User: A single tyrosine stands among the helices of the site I'm studying on the YtxH domain-containing protein from Empedobacter.

Target: MPALLNDKAKKLASDLGKALIDSINVKDAKEIEKSEKKITDLKNDVEKAYQDSKINVEDRDAIKTYIEDCVRAAVATVVAIHS

Starting minibinder: SMAERLMRKIKKRMKELFEKASYKVEFIGPKGASWLIYFENRKKGIYITVQYFPKDDIFLVMVFRKKGDDLVLKAKEFETVKELEKELIKLAKQ

In silico complex, binder last:
């Protein structure tokens, strides 16, 4: 699992962080929408890889869980920053 | 749990170094599938999270740096405590 995702997980963490920064900088509704779209697109890429038989269901679920936990940690961190 | 003990030991080893560098150090505990330590330096605008994912046996470090009104995020994975702590020592000195 981790070996399959090492480079992808690094890119996903970076992309999720950028999406959350865009979201928190709520000067513009379009920035919020872009961040949510990026996260959704990442999840859809994982689902497509599963549907194309490039990864199994366990890999799909593990990648989605990793994405969600990274987002949760980043959101909590940004909330702590602004508290 | 073994993950909790591991992360508490990492926090214990890093605490003095980071506090001397004016960081607040906090063990957050479990967040979903990971365990989280948080380091905060508001004067420098540097905020660091360390997550350990026991199922994957991997550490993720996120560094948030305040640059004007923006936050700049960089993230890096580590497969060992040794390489993780080497990076944390480097970060504490920045």

How are variants judged?

Advisor: Every structure and outcome here is a computed prediction, with no experiment to confirm it. Each step changes the binder and is compared with the current lead, the best design so far.

User: Does V72->T leave binding intact?

Advisor: V72, on strand 5, has no steady target contact. Yes, and predicted binding improves, so the change is kept. Threonine makes no steady contact either, leaving the gain unexplained.

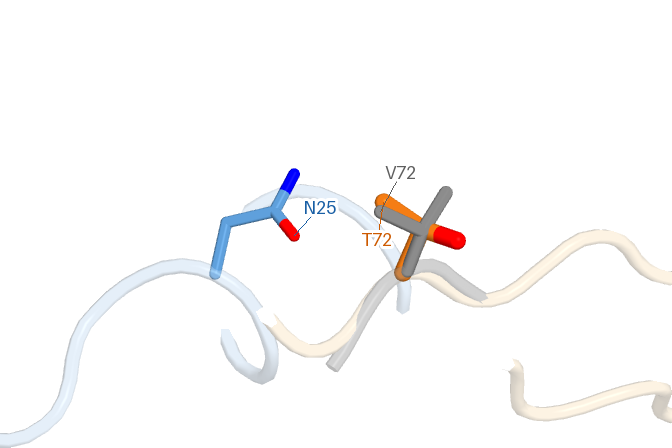
V72->T near target N25, with the old binder overlaid on the new pose, the old side chain gray, the new orange and target residues blue. Only one of the repeated predictions is pictured each time, with dashes for its possible hydrogen bonds; a bond that most other predictions lack is treated as absent in the text.

User: Before I order T49->H, does it hurt binding?

Advisor: T49, on strand 3, rests against target T77. Yes, predicted binding suffers badly. No reliable pose emerges, perhaps because the ring cannot fit where threonine does.

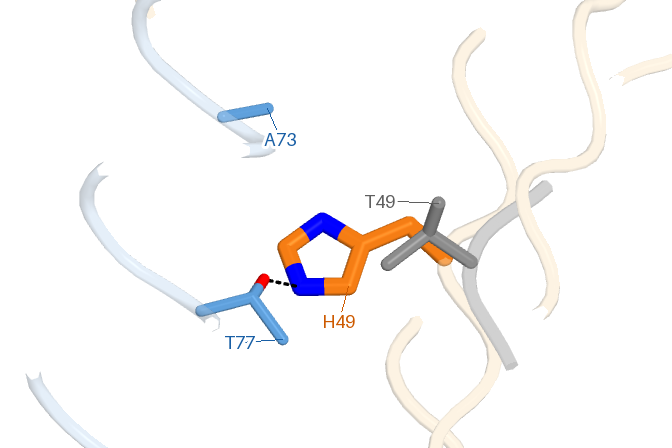
T49->H with target A73 and T77.

User: Does K55->F improve on the current lead?

Advisor: K55, in a loop, grazes target L4. No, predicted binding falls sharply. The binder has no convincing placement, which so marginal a contact doesn't explain.

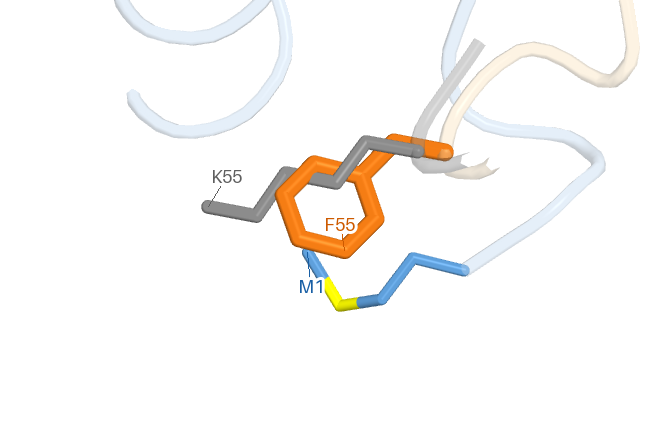
K55->F overlaid on the earlier pose, near target M1.

User: Does binding survive L36->F + L71->E + E77->H?

Advisor: L36, on strand 2, brushes target A73. On strand 5, L71 meets target V78 and I81, while E77 hydrogen-bonds to target S14 and Y66. No, modelled binding is severely impaired. The pose becomes uncertain; charge beside hydrophobic residues may contribute, but no change is isolated.

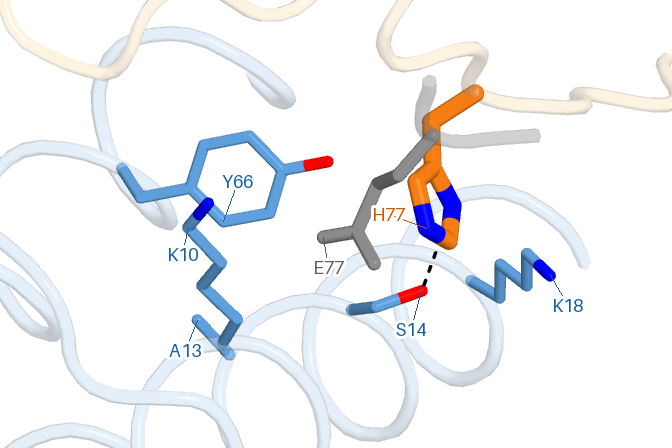
E77->H with target S14 and Y66.

User: Does L71->Y hurt?

Advisor: L71 lies against target V78 and I81. Yes, predicted binding suffers greatly. No dependable pose appears, suggesting tyrosine is too bulky here.

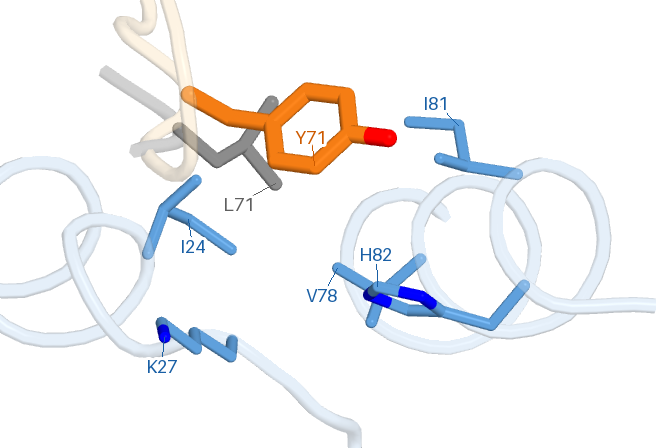
L71->Y with target I24, V78 and I81.

User: Is M62->V an improvement?

Advisor: M62, on strand 4, covers target A73 and A74. No, expected binding drops steeply. The placement is unresolved; short, branched valine probably cannot reach those small alanines.

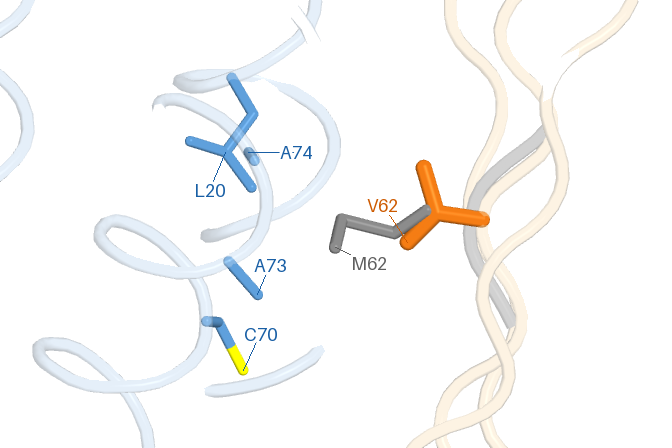
M62->V overlaid on the earlier pose, with target A73 and A74.

User: Does D56->F preserve binding?

Advisor: D56, in a loop, leans on target L5. Yes, and predicted binding improves, making this the current lead. Phenylalanine contacts target A9, K10, A13, A62, I63 and Y66, apparently filling a largely nonpolar pocket between helices that suits aspartate poorly.

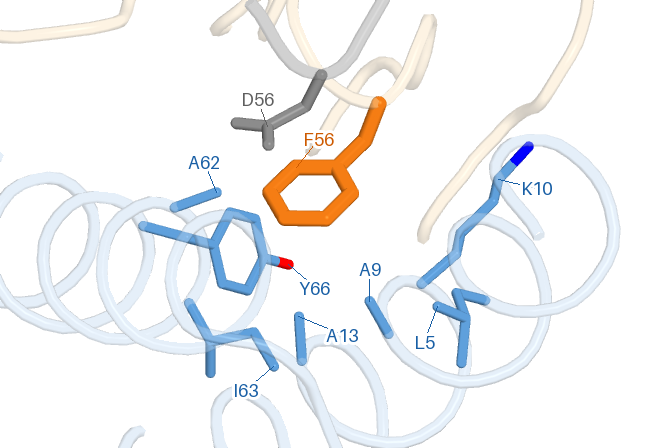
D56->F among target A9, A13, I63 and Y66.

User: Would A33->I cost any binding?

Advisor: A33, in a loop, hydrogen-bonds through its backbone to target D69. No, the prediction is essentially neutral, and alanine stays. Isoleucine keeps that bond, which needs no particular side chain, and adds contact with target T65.

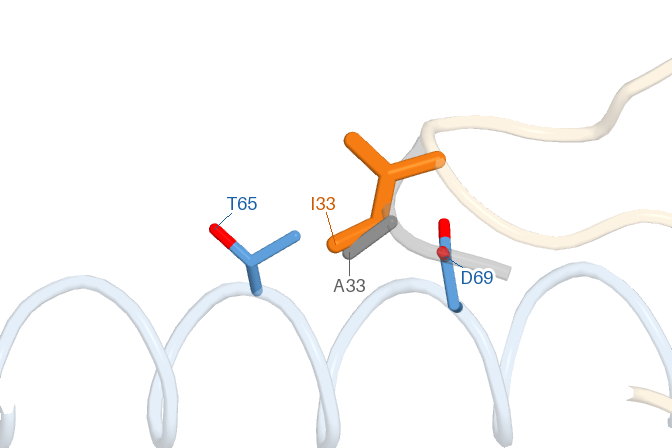
A33->I with target T65 and D69.

User: Does Y47->F + I58->E + K66->N beat the current lead?

Advisor: Y47, on strand 3, sits against target I81. On strand 4, I58 meets target K10, and K66 skims target I81 and H82. No, predicted binding is on a par, so none is kept. F47 and N66 contact target I81, and E58 forms a salt bridge with target K10. The tyrosine hydroxyl seems dispensable, though opposing effects could cancel.

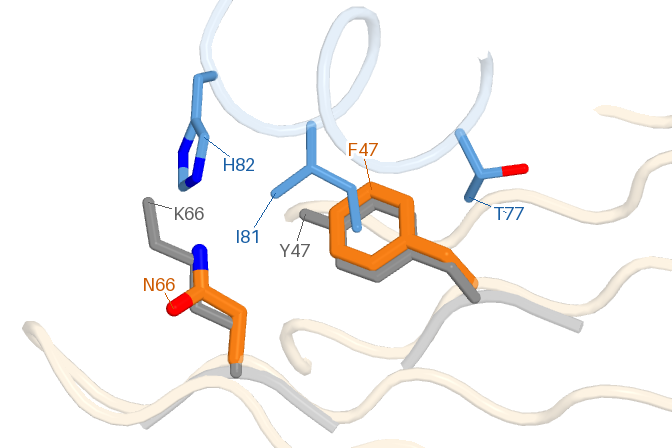
Y47->F + K66->N with target T77, I81 and H82.

User: Does S34->D + R42->K + F64->S leave binding intact?

Advisor: S34, on strand 2, grazes target D69. Loop residue R42 hydrogen-bonds to the target backbone at A80 and I81. F64, on strand 4, covers target A74, T77, V78 and I81. No, computed binding is far weaker. D34 has no steady contact, while K42 and S64 merely brush target S83 and T77, respectively. Despite new packing by binder Y38 on target A80, losing both the ring and arginine's bonds is probably costly.

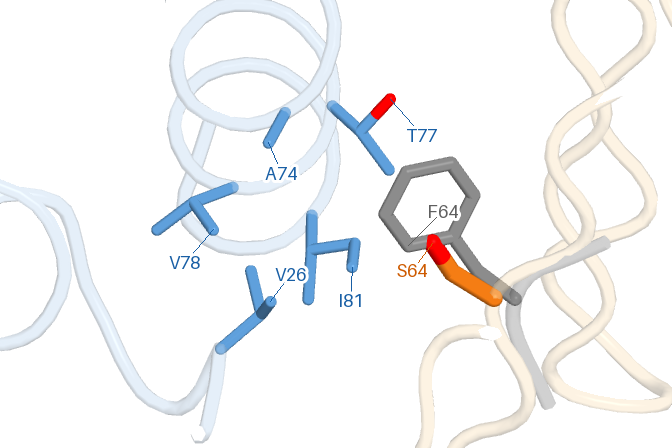
F64->S with target A74, T77, V78 and I81.

User: Before I order K31->I, does it harm binding?

Advisor: K31, on strand 1, hardly reaches target D69. No, it is predicted to help and is carried forward. Isoleucine settles against target R72 and A73, and binder Q51 gains contact with that alanine, while binder F53 leaves target D69. A nonpolar side chain likely suits the alanine and arginine's hydrocarbon stem.

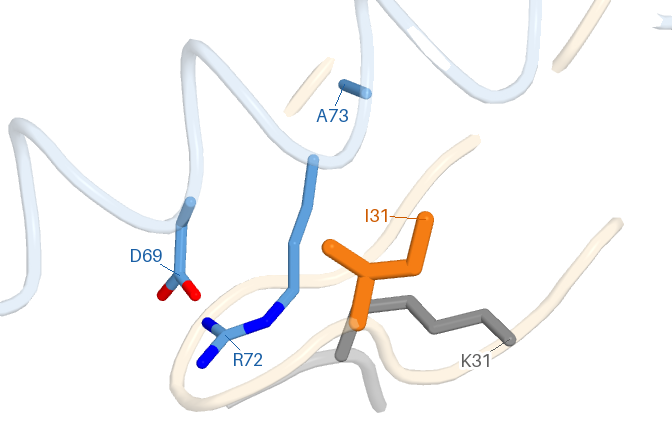
K31->I with target D69, R72 and A73.

User: Does Y47->R bind better than the current lead?

Advisor: Y47 contacts target I81. No, predicted binding declines. Arginine reaches target T77 and I81, but binder R42 loses its bonds to the target backbone and binder T49 leaves target T77. The added positive charge may displace R42.

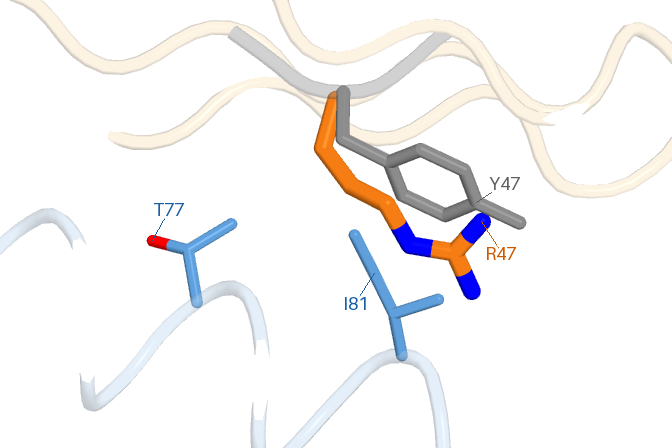
Y47->R with target T77 and I81.

User: Does binding hold with A33->T?

Advisor: A33 has its backbone bond to target D69. Yes, predicted binding is essentially untouched, and alanine remains. Threonine adds a hydrogen bond to target D69 and touches target T65; the bond perhaps only replaces one to water.

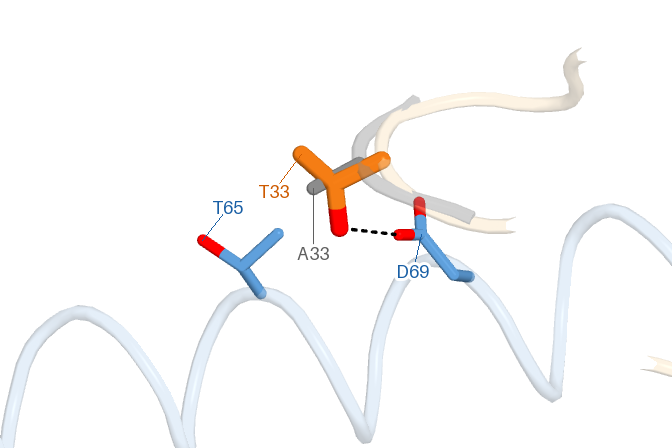
A33->T with target T65 and D69.

User: Does Y47->L hurt?

Advisor: Y47's ring rests on target I81. Yes, modelled binding suffers heavily. Leucine touches target T77 and I81, but binder R42 again loses its bonds, and binder Q51 leaves target A73. Since phenylalanine appears tolerated, an aromatic ring may hold this edge in position.

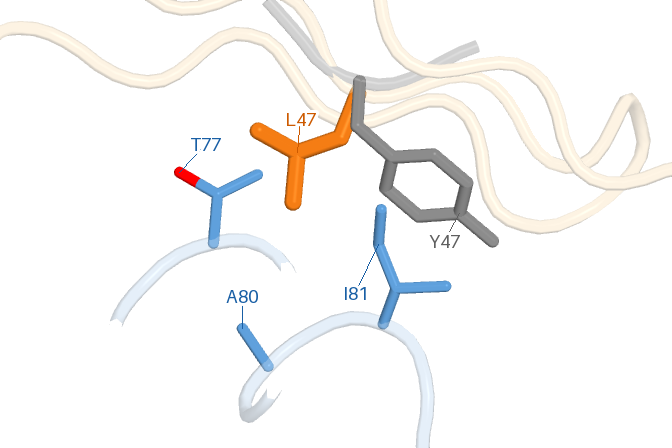
Y47->L with target T77, A80 and I81.

User: Does E77->Q improve binding?

Advisor: E77 hydrogen-bonds to target S14 and Y66. No, expected binding is level, so the current lead stands. Glutamine retains both bonds and adds one to the serine's backbone, suggesting the charge is unnecessary.

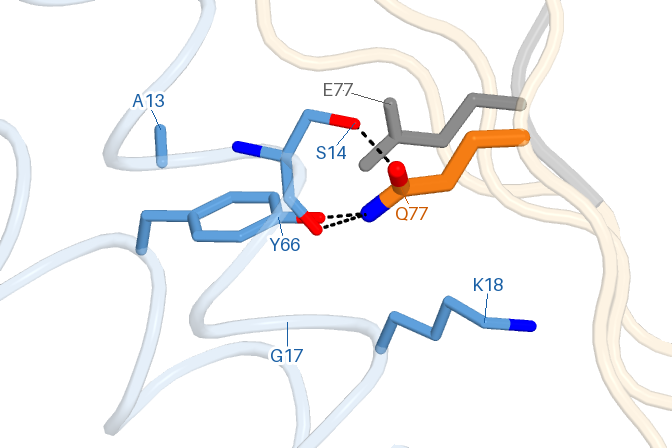
E77->Q with target S14 and Y66.

User: Does I58->M + A75->E + E77->D preserve binding?

Advisor: I58 now only grazes target K10. A75, on strand 5, touches target I21, and E77 bonds to target S14 and Y66. Yes, and predicted binding improves, so all three are kept. M58 lies against target Y66, E75 contacts target K18 and I21, and D77 bonds only to target S14. Methionine against the ring and glutamate near lysine could both help, but the credit cannot be divided.

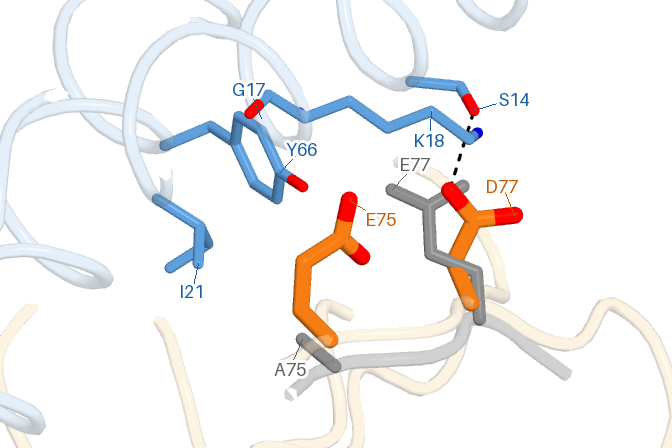
E77->D + A75->E with target S14, K18, I21 and Y66.

User: Would I31->M weaken binding?

Advisor: In the current lead, I31 rests on target R72. No, it is neutral in the prediction, and isoleucine stays. Methionine contacts target R72 and A73, while binder Q51 loses that alanine, possibly an even trade.

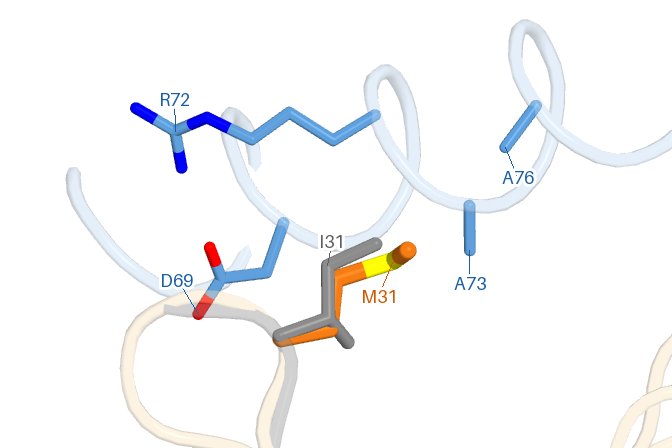
I31->M with target R72 and A73.

User: Does L71->Y + L73->M + E75->I outdo the current lead?

Advisor: Along strand 5, L71 meets target V26 and I81, L73 target I21, and E75 target K18 and I21. No, predicted binding declines sharply. Y71 bonds to the backbone of target I24 and touches target V78. M73 contacts target L20, I21 and I24, and I75 target G17 and L20. Meanwhile, binder F56 loses target K10 and A13, suggesting a shifted fit. Tyrosine is suspect, given its earlier result alone.

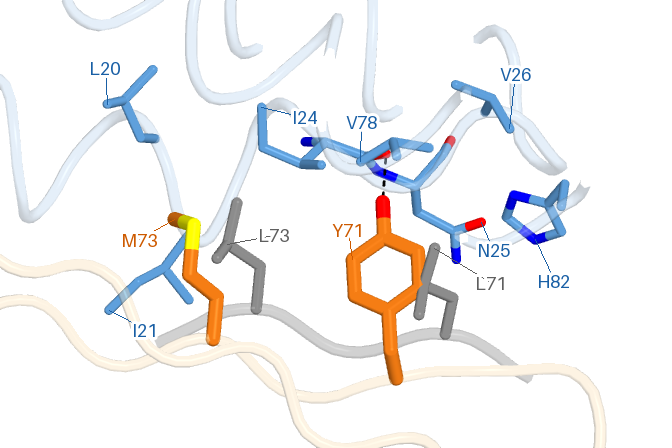
L71->Y + L73->M with target L20, I21, I24 and V78.

User: Does F56->K leave binding intact?

Advisor: F56 nestles among target L5, K10, A13, A62, I63 and Y66. No, predicted binding is greatly impaired. Lysine retains only target Y66, and binder F64, L71 and E75 each lose contact with part of the target. As with aspartate, a charged side chain seems a poor match for this pocket.

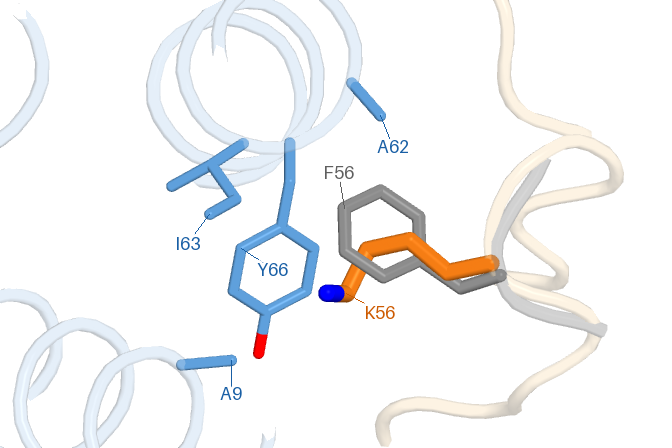
F56->K with target A9, A62, I63 and Y66, the old binder overlaid on the new pose.

User: Which design ranks highest overall?

Advisor: The one carrying K31->I + D56->F + I58->M + V72->T + A75->E + E77->D. It is predicted to bind far better than the start, with a confidently modelled interface.

Sequence: SMAERLMRKIKKRMKELFEKASYKVEFIGPIGASWLIYFENRKKGIYITVQYFPKFDMFLVMVFRKKGDDLTLKEKDFETVKELEKELIKLAKQ

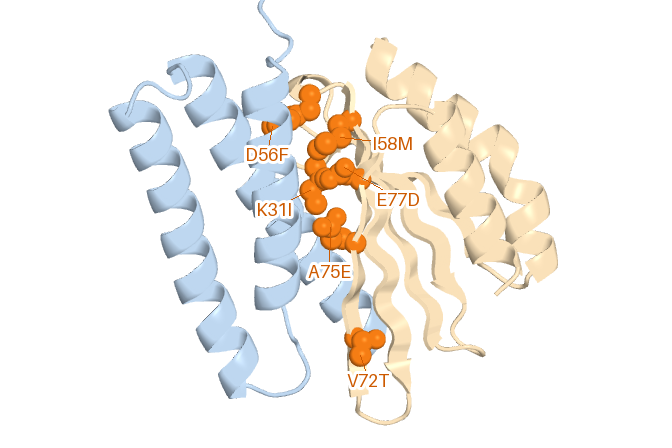
The whole final complex, with the target pale blue, the binder pale orange and side chains differing from the start as orange spheres.

User: What does this target want from a binder?

Advisor: The predictions favor a sheet laying nonpolar side chains across the target's helices. On the binder, that means phenylalanine at 56 in the pocket beside target Y66, and isoleucine or methionine at 31 against target R72. It also means M62's long reach, a compact T49, and F64, L71 and an aromatic residue at 47 around target I81.

The favored designs also keep hydrogen bonds from binder R42 to the target backbone, from the backbone of binder position 33 to target D69, and from a polar side chain at binder position 77 to target S14. Support for binder R42, M58, F64 and E75 comes from combined changes, and the benefit of binder T72 has no visible cause.

The predictions argue against giving the binder a charge at 56, arginine or leucine at 47, bulky rings at 49 or 71, valine at 62, or phenylalanine at 55.